The target was the flagellar protein FlgN from Legionella.

Target sequence: MAKNNTWYGLNLLPIYVEIVESQLEAAHAQLEKLQAAESQIEGIDPRTLMRLNKLYSSQKMDNWVFFDQCKQWRNSNPNTEQLRLIAYVEKNAAQLDLISRQILVLIESLQQKRRQEMADTGFDWLLKTFSGKSR

Starting minibinder sequence: SEDEEEEDRELKRIYDRFASKILEYIEAQKEKDGGDDSDAFTPSEIKVIMHRIKRKKEQLELIIELSKQLKKR

A model of the two together, with the target as the first chain:
Amino acid sequence: MAKNNTWYGLNLLPIYVEIVESQLEAAHAQLEKLQAAESQIEGIDPRTLMRLNKLYSSQKMDNWVFFDQCKQWRNSNPNTEQLRLIAYVEKNAAQLDLISRQILVLIESLQQKRRQEMADTGFDWLLKTFSGKSR
Amino acid sequence: SEDEEEEDRELKRIYDRFASKILEYIEAQKEKDGGDDSDAFTPSEIKVIMHRIKRKKEQLELIIELSKQLKKR
Repeated sequence: MAKNNTWYGLNLLPIYVEIVESQLEAAHAQLEKLQAAESQIEGIDPRTLMRLNKLYSSQKMDNWVFFDQCKQWRNSNPNTEQLRLIAYVEKNAAQLDLISRQILVLIESLQQKRRQEMADTGFDWLLKTFSGKSR
Repeated sequence: SEDEEEEDRELKRIYDRFASKILEYIEAQKEKDGGDDSDAFTPSEIKVIMHRIKRKKEQLELIIELSKQLKKR
């Protein structure tokens, strides 16, 4: 009986093509929305940023699996079309890795801006509360 | 805006198409059970595929949620 197999055969290659394409498309869309959020950080729910951080951190951990899976597929005697699809998955996974890192850096920057805004707002409130006195 | 709501519906349609395409492929492989490889997808393989589909759903949910927060401006 086969043990837990973390590396899959060439029969899953077409599915991985669809998966990596879809994940890359979603990552592009997410980066665009996060870039738009830079000018509107006051309206962004910090819980949403936390959920995004968890999701893309988990995705970054899984992303290297594409490269190791492709290495195993190359060792499985693929035909010419399968080699083309393996290269396509590798290319898209490399782009996904880069975009995932960009997203995580941007999330951290937005979280820092959110914390600074909260600190500044609290300081402004204290100044208005106490600076109205002649003391 | 109305454009942002249409974008959200388009993203949902893309997810539904993606999920349906993957599930259709899984079902087609089960029907090839008597082919050159008598194995359909294993439970472990299906679990990995379903995990990836679920992650895609979470990705789209967060894109939509962030878009809604931006639209309140």

Every structure and every effect on binding described here was predicted by computation, not measured.

Candidate 1 carried Y25H in the binder's first helix, where Tyr25 had packed against target Pro14 and Ile15 and hydrogen-bonded to the backbone of Asn11. The calculation had no clear preference, so the starting design remained the template. His25 kept the packing but bonded to target Glu18 instead, apparently an even exchange.

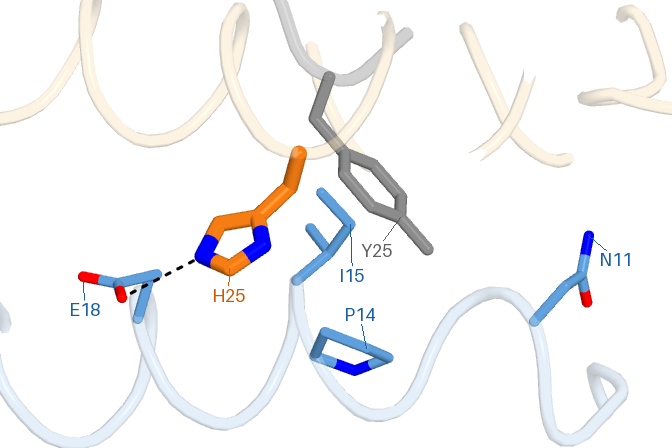
Y25H near target Asn11, Pro14, Ile15 and Glu18, with the old side chain in gray, the new one in orange and target residues in blue. In every panel, a dashed line is a polar contact in that particular model; the description keeps to bonds found in a majority of the models.

Candidate 2 combined V48F and R55K in the second helix. Val48 had touched target Tyr8, while Arg55 had contacted target Ser58 and Gln59 and formed a salt bridge with Asp62. Expected affinity was about the same, and neither change was kept. Phe48 reached farther, to target Tyr16 and Ile19, and Lys55 held the salt bridge with less packing.

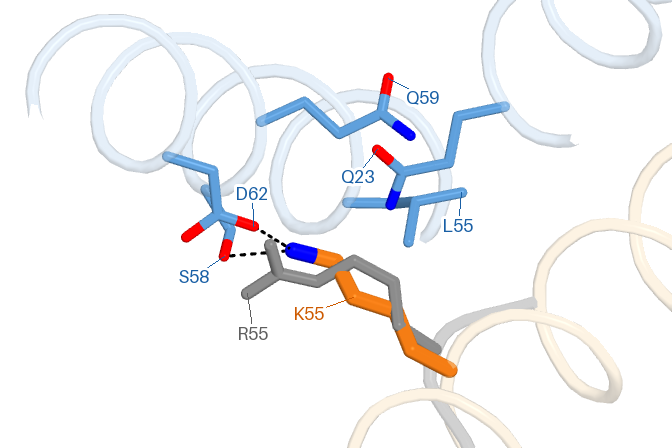
R55K with target Ser58, Gln59 and Asp62.

Candidate 3 had R55K alone, replacing the arginine that lay against target Ser58, Gln59 and Asp62. It was neither favored nor disfavored by the calculation and was set aside. Lys55 preserved the hydrogen bond to target Ser58 and the salt bridge to Asp62, suggesting that either basic residue could serve.

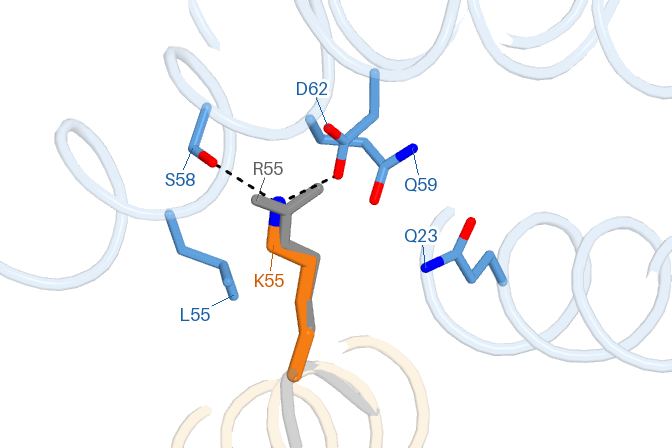
R55K beside target Leu55, Ser58, Gln59 and Asp62.

In candidate 4, K56Q replaced a second-helix lysine that had packed on target Ser22 and hydrogen-bonded to its side chain and backbone. Predicted affinity hardly moved, and the template stood. Gln56 made the same bonds and also touched target Gln23, so the positive charge appeared dispensable.

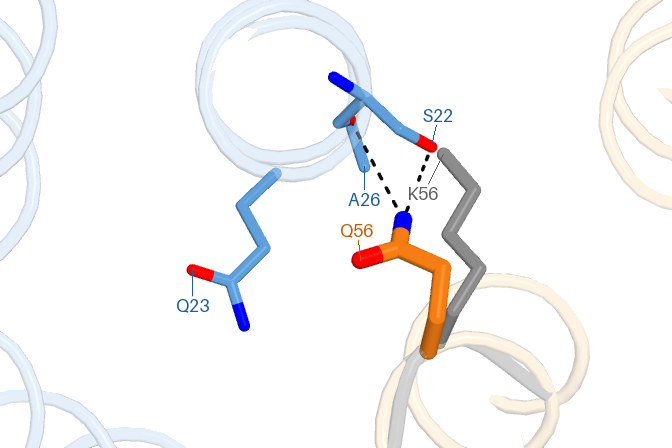
K56Q with target Ser22, Gln23 and Ala26.

Candidate 5 paired E4D with L70I. Glu4 had no lasting contact with the target, whereas Leu70, near the end of the second helix, rested on target Lys33, Ala36, Ala37, Gln40 and Ile44. The calculation was indifferent, and the pair was dropped. Asp4 stayed off the interface, and Ile70 no longer reached target Gln40 or Ile44. New packing by binder Glu65 and Ser67 may have offset that loss.

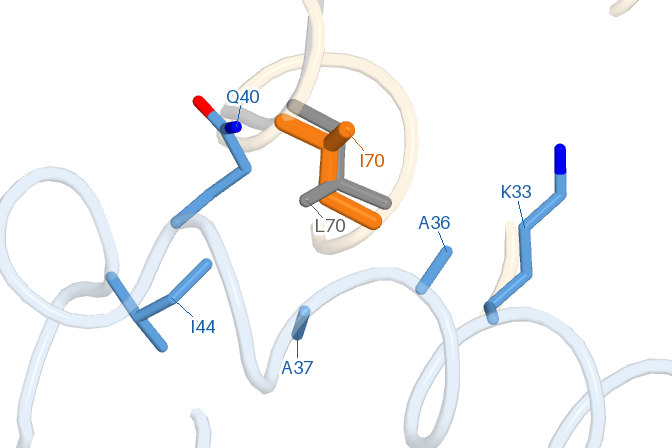
L70I among target Lys33, Ala36, Ala37, Gln40 and Ile44.

Candidate 6 brought together V48F, at the valine touching target Tyr8, and K56Q, at the lysine bonded to target Ser22. It was favored by the calculation and became the template. Phe48 spread across target Tyr8, Leu12, Tyr16 and Ile19, while Gln56 contacted target Ser22 and Gln23. The aromatic ring probably covered this hydrophobic patch better than valine had. However, K56Q alone and V48F with R55K had both been neutral, so neither change could be credited separately.

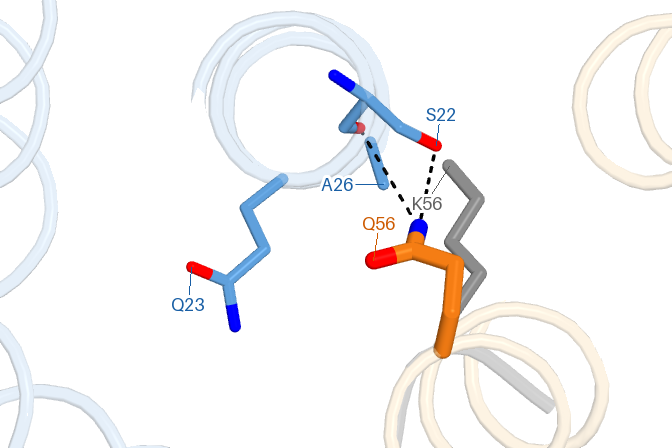
K56Q facing target Ser22, Gln23 and Ala26.

Candidate 7 introduced F41S and L62V. Phe41, in the loop between the helices, had packed on target Leu12, and Leu62, in the second helix, on target Arg51, Leu52 and Leu55. These changes were expected to reduce affinity and were discarded. Ser41 had no stable contact, Val62 kept the leucine's partners, and binder Ile22 lost target Ile15. Removing the loop's hydrophobic ring was a plausible cause, although the shorter side chain at 62 may have contributed.

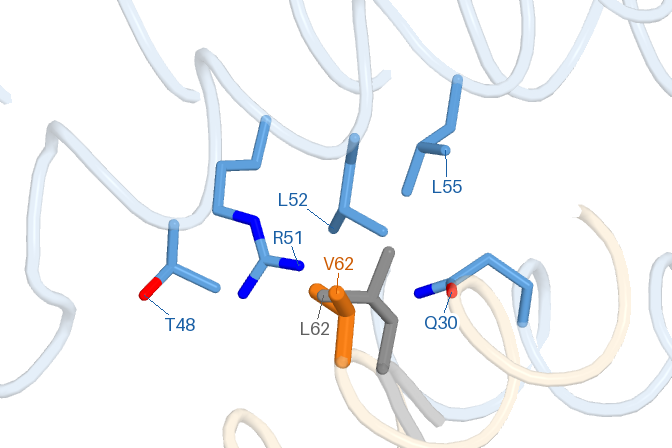
L62V near target Arg51, Leu52 and Leu55.

In candidate 8, F48V reverted the phenylalanine covering target Tyr8, Leu12, Tyr16 and Ile19, and L66R replaced a second-helix leucine lying on target Lys33, Leu34 and Ile44. The calculation strongly disfavored the pair, which was rejected. No reliable binding arrangement emerged. Since valine had been tolerated at 48 in the starting design, a charge at the largely nonpolar site beside target Lys33 was suspect, but L66R was not isolated.

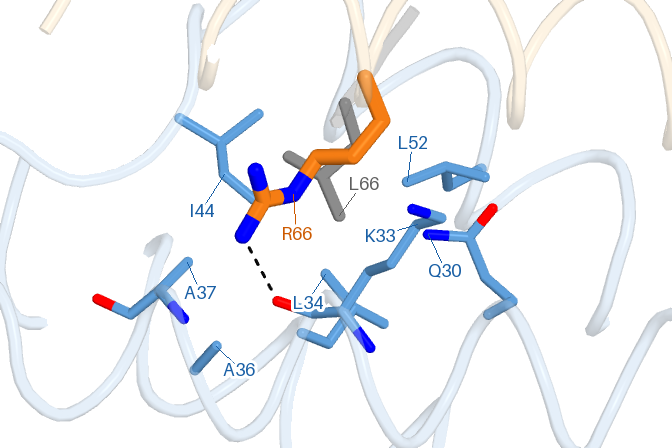
L66R with target Lys33, Leu34 and Ile44.

Candidate 9 carried only L62R, at the leucine packed against target Arg51, Leu52 and Leu55. The change was expected to enhance affinity, and this candidate became the template. Arg62 packed on target Leu55 but lay close to the like charge of target Arg51, so its own contacts did not explain the gain. The binder also shifted: its Asp8 formed a salt bridge with target Lys33, and its Ile63 and Leu66 reached target Leu55 and Thr48, respectively. The benefit may have come from this repositioning.

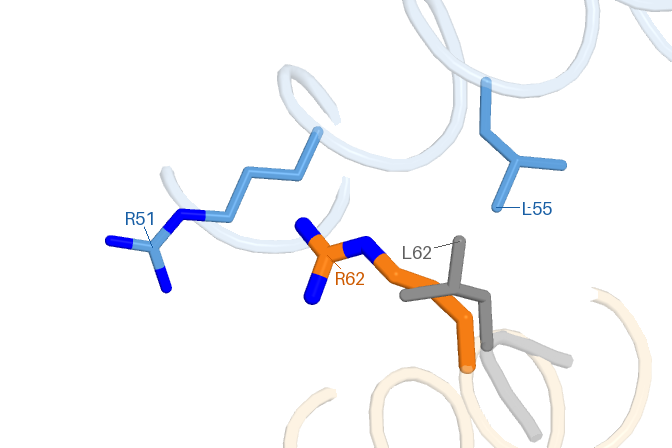
L62R near target Arg51 and Leu55, with the previous binder superimposed on the new pose.

Candidate 10 combined F48L and K71A. Phe48 had been resting on target Tyr8, Leu12 and Tyr16, while Lys71, near the C-terminus, only grazed target Gly43. A large reduction in affinity was expected, and the template was retained. The model could not place the binder with confidence. Loss of the ring seemed the likelier cause, given how little Lys71 touched, but this pair could not establish that.

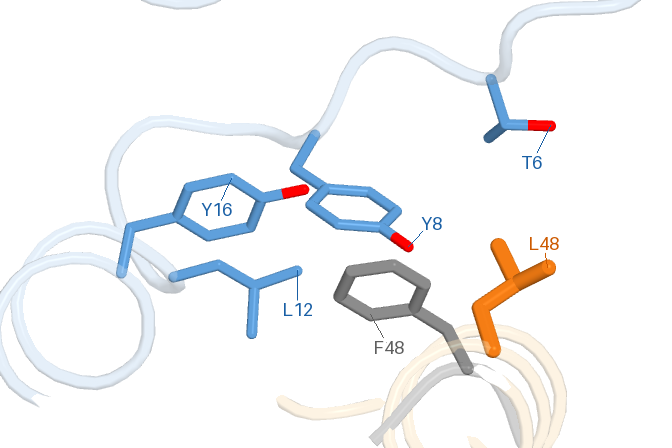
F48L with target Tyr8, Leu12 and Tyr16.

Candidate 11 contained F18L and R52V. Phe18, in the first helix, had lain on target Glu18, Ile19 and Ser22, and Arg52, in the second, had packed on target Ile19 and hydrogen-bonded to Gln23. The pair was heavily disfavored by the calculation and was not kept. Leu18 retained the same partners, but Val52 scarcely reached target Ile19 and could not form the hydrogen bond. Shrinking both side chains probably left this part of the target poorly covered.

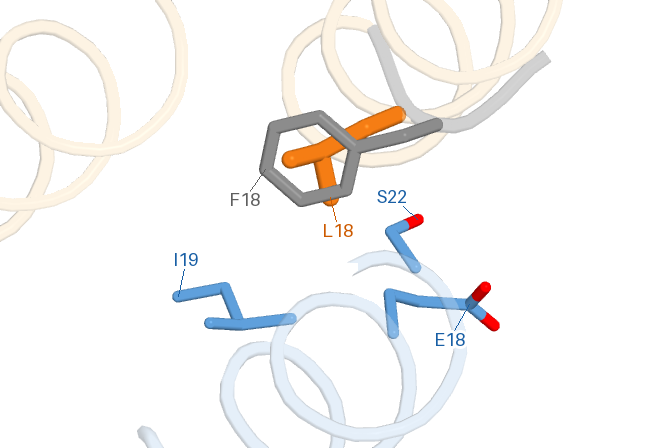
F18L against target Glu18, Ile19 and Ser22.

Candidate 12 made the single change I22Y, at a first-helix residue that packed on target Ile15 and Glu18. It was expected to reduce affinity sharply and was discarded. The predicted complex had no dependable geometry, possibly because the long, rigid tyrosine could not fit the space that isoleucine had occupied.

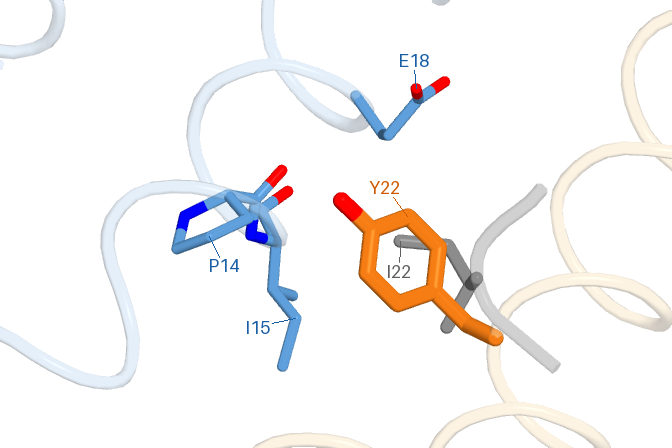
I22Y near target Pro14, Ile15 and Glu18.

Candidate 13 paired I14M with R73Q. Ile14, in the first helix, had touched target Ser22, Glu25 and Ala26, while the terminal Arg73 had no persistent contact in the template. The calculation favored this candidate, and it took over as the template. Met14 packed on target Glu25 and Ala26, and Gln73 settled on target Gln40 and Gly43, hydrogen-bonding to the Gln40 backbone. The binder moved again, restoring the bond from its Gln56 to the backbone of target Ser22 but losing its Asp8 salt bridge. Anchoring the C-terminus may have helped, although neither change was examined alone.

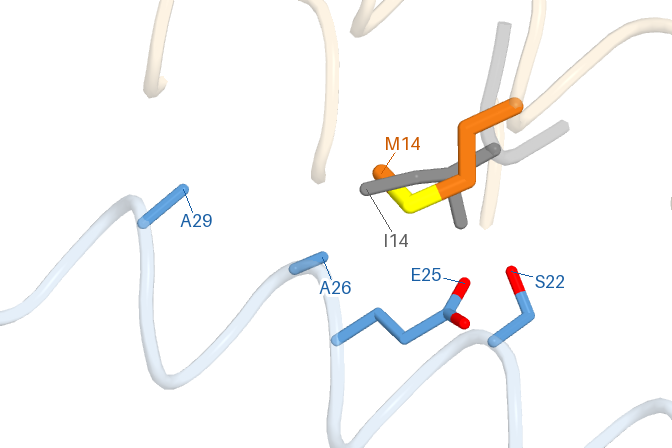
I14M with target Ser22, Glu25, Ala26 and Ala29.

Candidate 14 carried K21Y and R62W. Lys21, in the first helix, had rested on target Glu18, and Arg62 on target Arg51, Leu52 and Leu55. The changes were strongly disfavored by the calculation and were dropped. Tyr21 still touched target Glu18, while Trp62 exchanged target Leu55 for Thr48, and binder Ile63 lost its backbone hydrogen bond to target Gln30. Either the loss of positive charge near target Glu18 or the bulk at 62 could have been responsible.

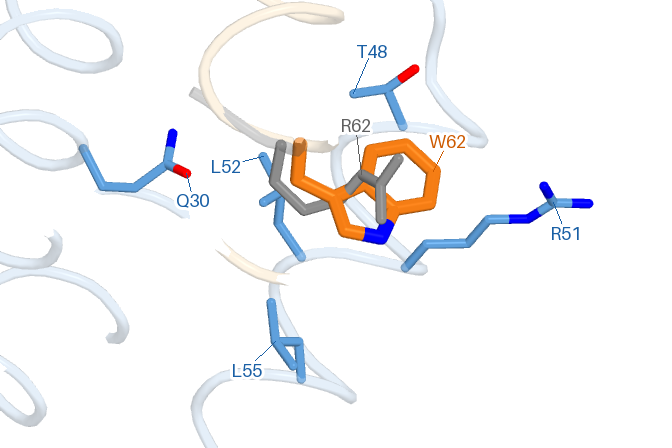
R62W among target Thr48, Arg51, Leu52 and Leu55.

In candidate 15, R55N replaced the arginine paired with target Asp62, and E58M replaced a second-helix glutamate that only brushed target Leu55. Affinity was expected to stay much the same, and the template was unchanged. Asn55 made no sustained contact, and Met58 remained marginal. The salt bridge therefore seemed to contribute little.

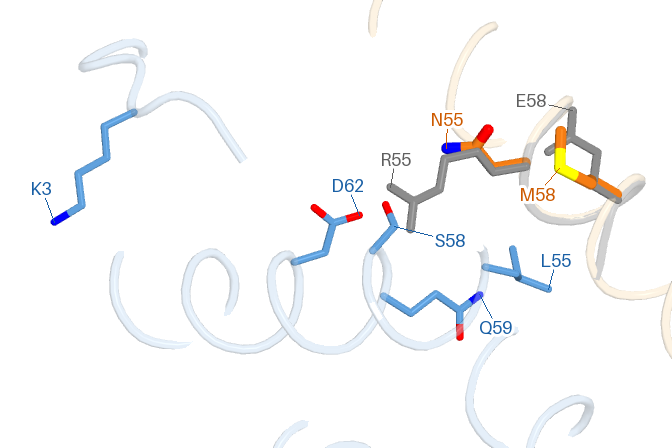
R55N and E58M near target Leu55, Ser58, Gln59 and Asp62.

Candidate 16 combined Q59R and R62W. Binder Gln59, in the second helix, had packed on target Ala26, Leu55 and Tyr56 and hydrogen-bonded to target Tyr56, Gln59 and the Gln23 backbone. Arg62 had lain on target Arg51, Leu52 and Leu55. The calculation found little difference, so neither change was adopted. Arg59 gave up target Ala26 and Tyr56 but gained a salt bridge with Asp62, and Trp62 sat much as in candidate 14. This pointed to K21Y as the earlier liability, unless Arg59 was compensating for the tryptophan.

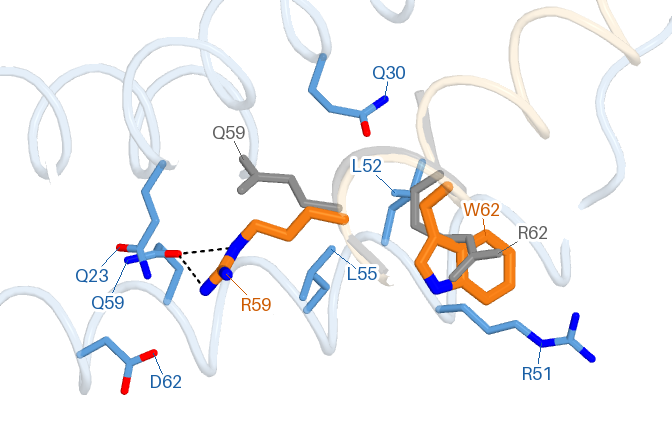
Q59R and R62W with target Gln23, Arg51, Leu52, Leu55, Gln59 and Asp62.

Candidate 17 had F48L alone, replacing the ring that spanned target Tyr8, Leu12, Tyr16 and Ile19. Affinity was expected to fall steeply, and Phe48 was retained. As in candidate 10, no trustworthy placement was found, and here the leucine change sufficed. The template appeared to depend on the broad aromatic surface, although size alone was not the explanation, because the starting design had docked with valine.

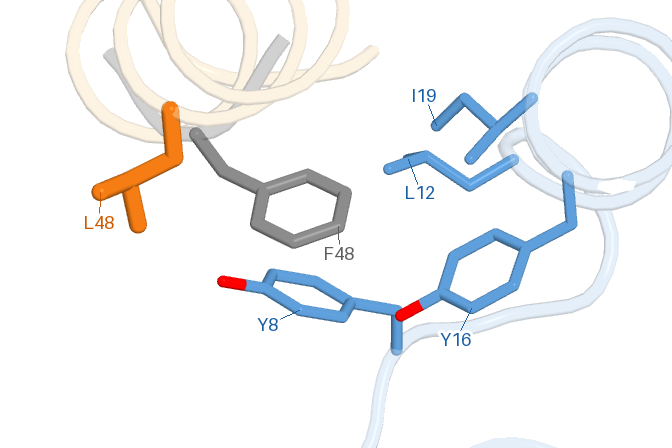
F48L near target Tyr8, Leu12, Tyr16 and Ile19, with the variant superimposed on the template's pose.

Candidate 18 introduced F41Y at the loop residue that packed on target Asn11 and Leu12. The calculation favored neither version, and the template was kept. Tyr41 preserved that packing, reached target Ile15 and hydrogen-bonded to the Asn11 backbone. The shared ring probably mattered more than the added hydroxyl.

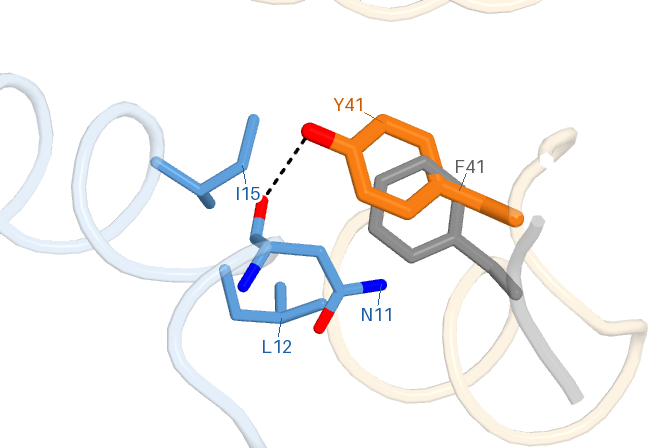
F41Y with target Asn11, Leu12 and Ile15.

The best design overall was candidate 13, which carried I14M, V48F, K56Q, L62R and R73Q. Its interface was predicted with confidence, and the calculation strongly favored it over the starting design.

Final sequence: SEDEEEEDRELKRMYDRFASKILEYIEAQKEKDGGDDSDAFTPSEIKFIMHRIKRQKEQLERIIELSKQLKKQ

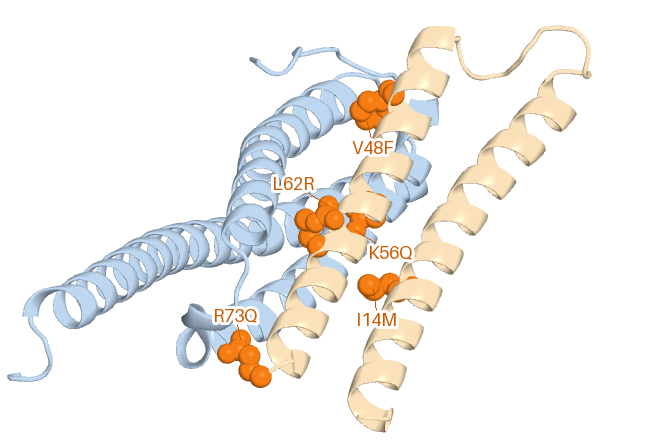
The final complex, with the target in pale blue, the binder in pale orange and side chains that differ from the start as orange spheres.

Taken together, the predictions favored hydrophobic coverage of target Tyr8, Leu12, Ile15, Tyr16 and Ile19. The clearest preferences were for phenylalanine over leucine at binder position 48 and isoleucine over tyrosine at 22. Either phenylalanine or tyrosine served at 41. Around target Glu18, Ile19, Ser22 and Gln23, the calculation favored keeping the binder's aromatic Phe18, basic Lys21 and long Arg52, though the evidence came from paired changes. Lysine or glutamine at 56 could supply the hydrogen bonds to target Ser22.

Farther along the interface, the predictions favored arginine over leucine at binder position 62, despite the nearby target Arg51. The best design also kept nonpolar Leu66 against target Leu34 and Ile44, and gained Met14 on target Ala26 together with Gln73 on target Gln40. Binder positions 25, 55 and 70 tolerated the changes tried, and extra polar contacts did not reliably raise predicted affinity. The changes to avoid, according to the calculation, were F48L, I22Y and the pairs that removed the ring at 41, shortened 18 and 52, put tyrosine at 21 or placed a charge at 66.